The target is a putative toxin-antitoxin system toxin component of the PIN family, from unclassified Elusimicrobiota.

Target sequence: MVRVVLDTNVFISMLLKSRNCLKIRETFLNNLFEVIISPNLMREFLLTVRKEKFKDIFSRREIENLIELINTDMALIIPEEKISICRDSADNIILECAAAGKADFIVTGDNDLLALKSFRKIRIITPINFLKIL

Starting binder: MSEFQDVIDFLVEQLDILLKIFDGPSGSGDSSEAKEFKREEFREWIKMAKEYFKEFEEEEEEEEQ

Predicted starting complex, target first:
Amino acid sequence: MVRVVLDTNVFISMLLKSRNCLKIRETFLNNLFEVIISPNLMREFLLTVRKEKFKDIFSRREIENLIELINTDMALIIPEEKISICRDSADNIILECAAAGKADFIVTGDNDLLALKSFRKIRIITPINFLKIL
Amino acid sequence: MSEFQDVIDFLVEQLDILLKIFDGPSGSGDSSEAKEFKREEFREWIKMAKEYFKEFEEEEEEEEQ
Repeated sequence: MVRVVLDTNVFISMLLKSRNCLKIRETFLNNLFEVIISPNLMREFLLTVRKEKFKDIFSRREIENLIELINTDMALIIPEEKISICRDSADNIILECAAAGKADFIVTGDNDLLALKSFRKIRIITPINFLKIL
Repeated sequence: MSEFQDVIDFLVEQLDILLKIFDGPSGSGDSSEAKEFKREEFREWIKMAKEYFKEFEEEEEEEEQ
């Protein structure tokens, strides 16, 4: 089973059903890859969801999507190693989760993470390139 | 502030409490038993979050009718 850390923006795109993440969302909901999650990464996701509510009327459909994503089975990981390679703490939280969870991939659109190309043999790729592997 | 935002704020607050416990008196790597305890506590937080979102969804459906 492929083990993957999704960055917060990929999760948000799945919540909002953005066109670029629809297939990743479908594949995740069908348990065709394993998502690794940590408490700090979950915290970042929830804080981001909170911000999106302020932009528009948060519809019942978006709440249902959030519940569906949270109910999906994920690998629960408690990182112990602090990683401070990146200036942005959110990027370091992703690296910590991926290293502790022995991820195969980090899927992100963040250019700062993508510039690393890999971290400890964990590949850092875009959502579009991840779909080519699935 | 809406009830959905209140639910998110509560869940983040409980998660922050959990994270503080995880970073408690330990200065180095934890034993395998301590790691398992932390993972179980995170799993319990996940269960609580699911229950809160489910109750929120059910209340919204009842109020709309």

All structures and outcomes here are computed predictions, and none has been confirmed by experiment.

## Mutant 1: Q5I and I8F

Swapping Q5I and I8F into the starting binder, the first parent, gives what is expected to be a weaker binder. Position 5 still rests on target R50, while F8 keeps the contacts with target L46 and R50 and adds V49. The contacts do not explain the decline, and the parent stays.

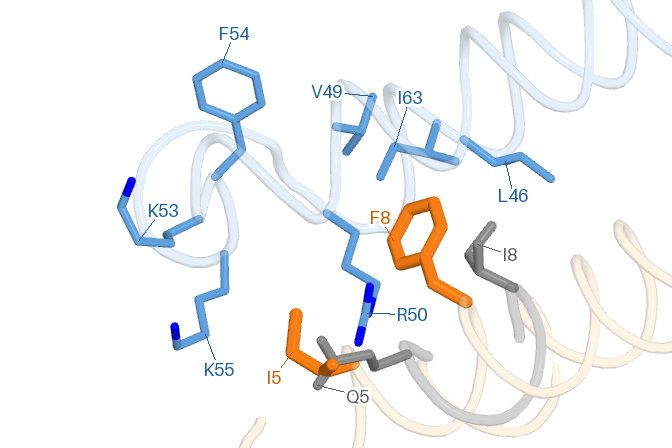
I8F and Q5I near target L46, V49 and R50, with old side chains gray, new ones orange and target residues blue. Only one of the repeated predictions is pictured each time, with dashes for its possible hydrogen bonds; the discussion ignores those that don't recur across predictions.

## Mutant 2: M1Q and L15F

With M1Q and L15F, a much weaker binder is expected, and no reliable pose emerges. M1 only grazes target R50, whereas L15, in the first helix, lies against target P39, M42 and R43. A rigid ring may crowd that site, though the swaps cannot be separated.

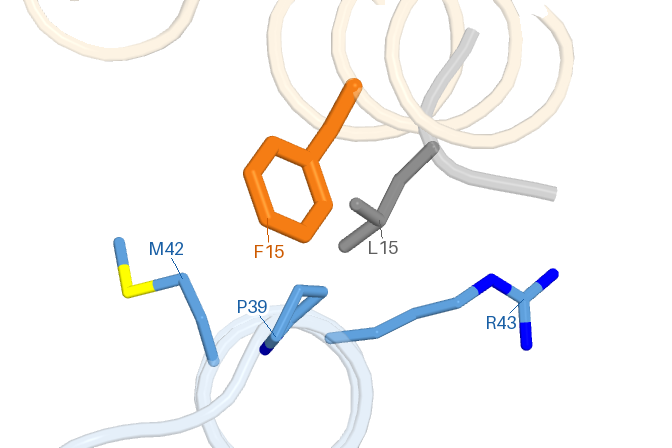
L15F beside target P39, M42 and R43.

## Mutant 3: F42L and F53E

The F42L, F53E mutant is expected to bind far more weakly, and its placement is uncertain. Both swaps alter the second helix, where F42 covers target I37, S38, P39, M42, L76 and I78, and F53 meets target L66, I67 and I70. Leucine probably fills less of the first patch, and glutamate brings charge to the oily second one.

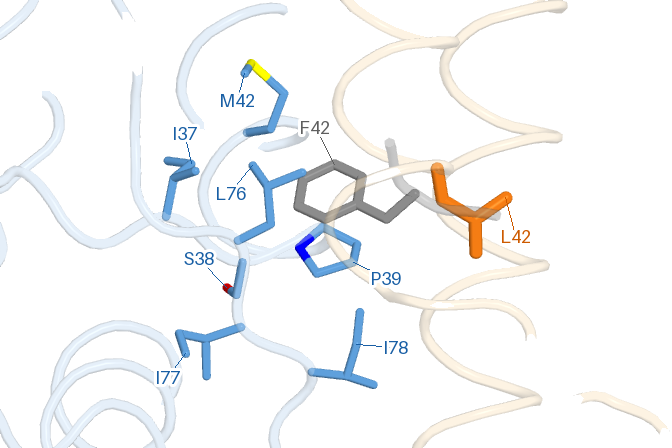
F42L overlaid on the parent's pose, with target P39, M42, L76 and I78.

## Mutant 4: I8A and R43Q

Pairing I8A with R43Q is expected to make a much weaker binder, with no dependable pose. Alanine removes most of the side chain lying on target L46 and R50, and glutamine shortens and neutralizes the one on target L76. Either loss could matter.

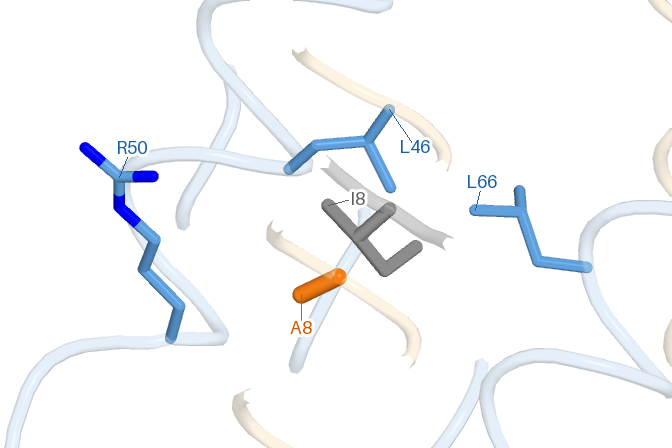
I8A near target L46, R50 and L66.

## Mutant 5: K35R and E64Q

K35R and E64Q leave predicted binding about the same, so the parent stays. Binder K35 touches target E80, and arginine keeps the positive charge while only brushing target I78 and E80. Binder position 64 skims target R60 before and after. Mild swaps at these margins appear tolerated.

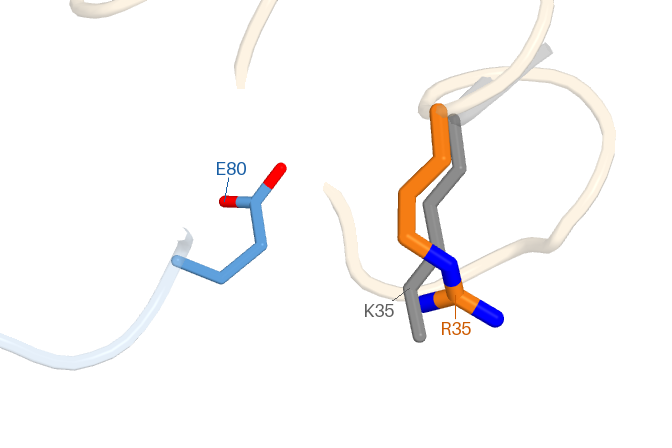
K35R beside target E80.

## Mutant 6: K35F and R39I

A far weaker binder is expected from K35F and R39I, and the complex cannot be modelled with confidence. Phenylalanine removes a positive charge beside target E80, and isoleucine replaces the long arginine resting on target L76. This edge may prefer flexible, basic side chains.

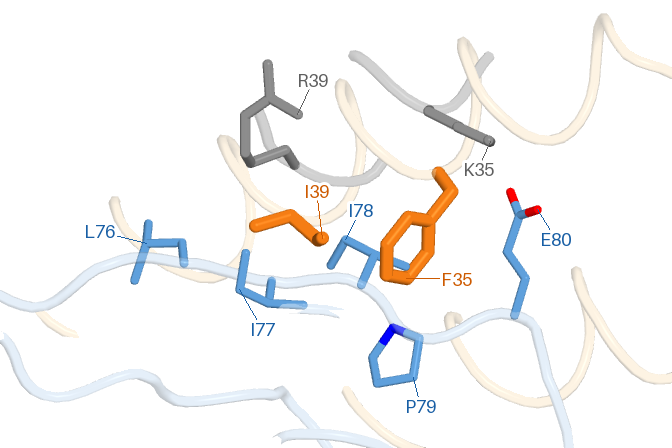
R39I and K35F overlaid on the parent's pose, near target L76, I78 and E80.

## Mutant 7: L15F and K50L

Combining L15F with K50L yields a mutant expected to be a weaker binder. F15 adds target L46 to its neighbors, and position 50 moves from target I70 and N71 to I67 and E68. The whole binder shifts, pulling its F4 off target V49 and F58. Both mutants carrying L15F fall behind, suggesting that the ring fits poorly, though it is never tested alone.

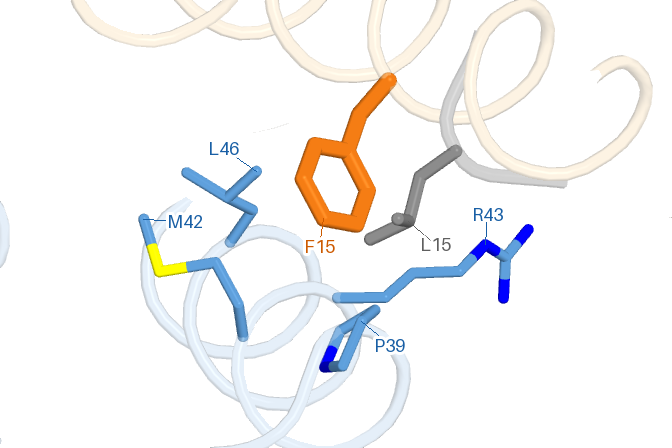
L15F among target P39, M42, R43 and L46.

## Mutant 8: F53L and E57N

The F53L, E57N mutant is expected to be a stronger binder and becomes the parent. L53 gives up target I70 but keeps L66 and I67, so a ring seems unnecessary here. Binder E57 sits near the like-charged target E64, whereas neutral N57 settles against target R60 and I63. Relief of that repulsion plausibly helps, although either swap may contribute.

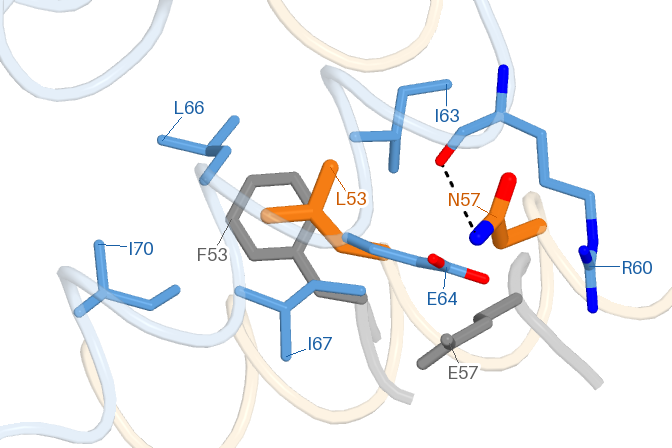
F53L and E57N near target R60, I63, E64, L66 and I67.

## Mutant 9: I8L and L53Q

With I8L and L53Q, the design is expected to be a much weaker binder and lacks a trustworthy pose. Leucine changes the branching against target L46, V49 and R50, while glutamine puts a polar group on target L66 and I67. Together with F53E, this suggests that position 53 needs a hydrophobic residue.

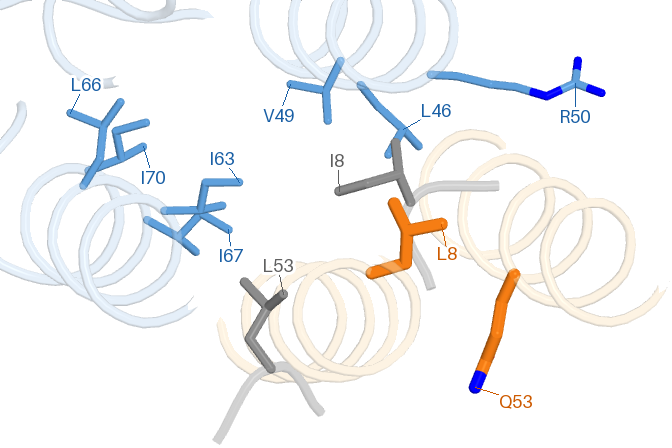
I8L and L53Q near target L46, V49, R50, L66 and I67.

## Mutant 10: D9E and D30H

D9E and D30H are expected to produce a weaker binder. In the binder's loop, H30 replaces a repulsion with a hydrogen bond to target E80, but the longer E9 loses the salt bridge that D9 makes with target R50. That bridge may be worth more than the new bond.

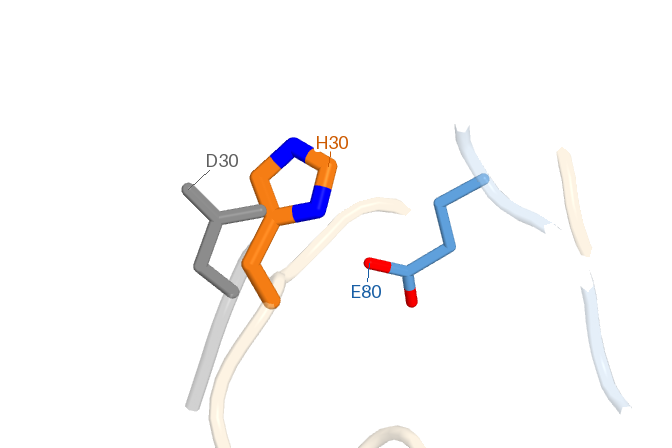
D30H beside target E80.

## Mutant 11: V12L and D30E

The V12L, D30E mutant is expected to bind about as well as the parent, which is retained. L12 reaches target R43 as well as L46 and L47, but binder D16 loses its packing against that arginine, perhaps cancelling any gain. E30 still places negative charge near target E80.

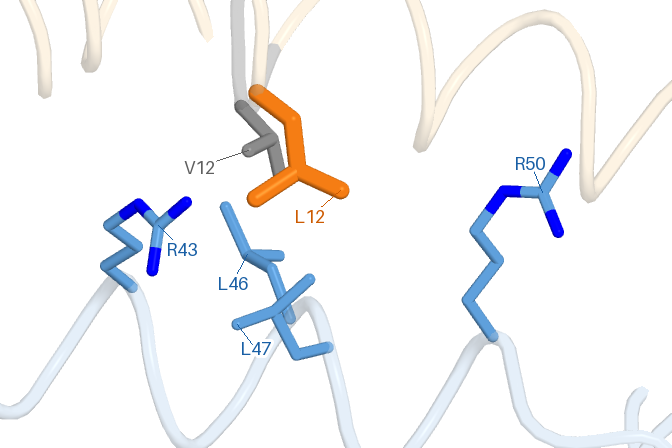
V12L near target R43, L46 and L47.

## Mutant 12: L11H and F42Y

Introducing L11H and F42Y gives what is expected to be a far weaker binder, without a credible pose. L11 scarcely reaches target L46, so histidine may instead disturb the binder's own packing. Tyrosine adds a hydroxyl that could be hard to accommodate in the largely nonpolar patch around target M42, L76 and I78.

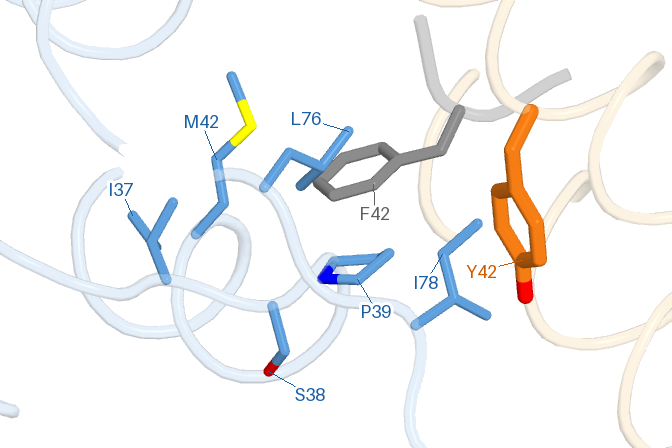
F42Y among target P39, M42, L76 and I78.

## Mutant 13: K38I and R43E

For K38I with R43E, the expectation is a much weaker binder. The two positions still touch target I78 and L76, respectively, so their contacts explain little. The swaps remove two positive charges and add a negative one, which may suit the region near target E80 poorly.

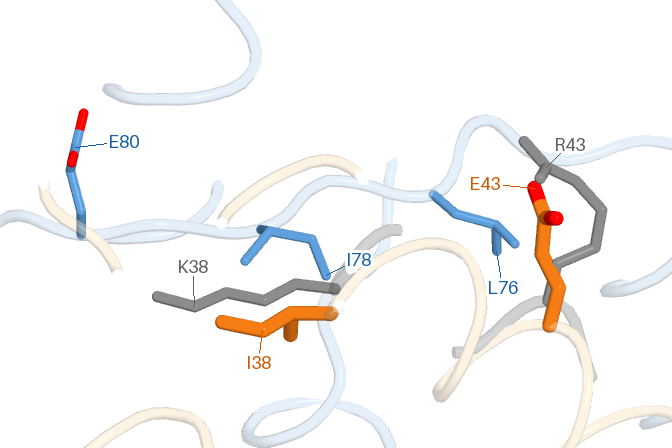
K38I and R43E near target L76, I78 and E80.

## Mutant 14: K50A and E63L

K50A and E63L make a mutant that is expected to be a stronger binder, and both are carried forward. Alanine gives up the lysine's hydrogen bond to target N71, while binder I46 gains contact with target I70 and N71. A small residue may let the helix settle closer. Position 63 has no lasting target contact in either form, but could act indirectly.

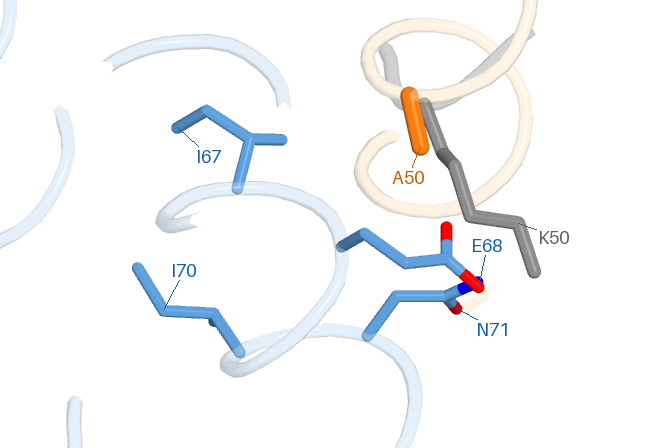
K50A near target I67, E68, I70 and N71.

## Mutant 15: R43I and E60Y

A weaker binder is expected when R43I joins E60Y, so neither is kept. I43 still meets target L76, and Y60 still meets target R60, but the salt bridge from binder E60 disappears. That loss is a likely cost, although every mutant replacing binder R43 also fares worse.

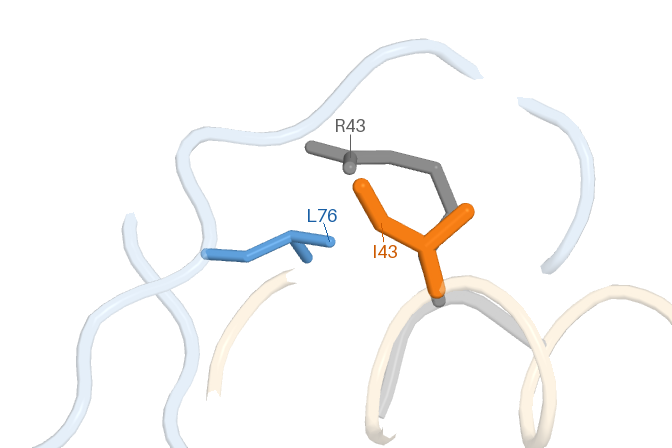
R43I beside target L76.

## Mutant 16: Q5P and V12I

With Q5P and V12I, the mutant is expected to be a stronger binder and replaces the parent. P5 trades a hydrogen bond to the backbone of target R50 for packing on that residue, and proline is often tolerated near a helix's start. I12 keeps target L46 and L47, perhaps filling the space better than valine. Binder K38 also gains a salt bridge to target E80. Neither swap can take sole credit.

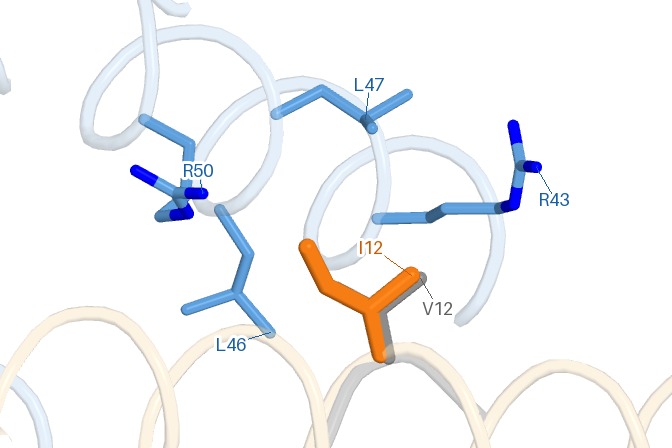
V12I near target R43, L46, L47 and R50.

## What the target wants

The best design carries Q5P, V12I, K50A, F53L, E57N and E63L. It has a confidently modelled interface and is expected to be a much stronger binder than the starting sequence.

Final binder: MSEFPDVIDFLIEQLDILLKIFDGPSGSGDSSEAKEFKREEFREWIKMAAEYLKEFNEEEEELEQ

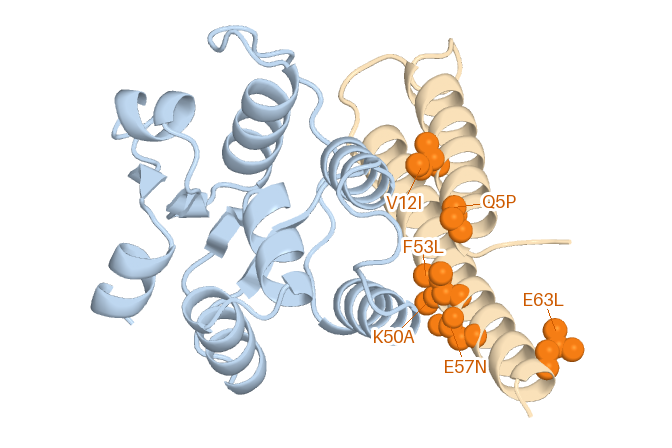
The final complex, with the target pale blue, the binder pale orange and side chains that differ from the start as orange spheres.

Because every mutant pairs two swaps, preferences at single positions remain inferences. The predictions favor a hydrophobic face across both binder helices. On the first, aliphatic I8, I12 and L15 cover target M42, L46 and L47. On the second, F42 spans the patch around target P39, L76 and I78, W45 and I46 extend the surface, and L53 meets target I67.

Around this face, they favor acidic D9, D16 and E60 opposite target R50, R43 and R60, respectively, and basic residues at binder positions 38, 39 and 43, along the stretch from target L76 to E80. A small residue appears to suit position 50, and a neutral, polar one position 57, beside target E64.

The predictions argue against rings at binder positions 8 and 15, shrinking I8, replacing F42, placing polar residues at 53, and giving up the salt bridges to target arginines.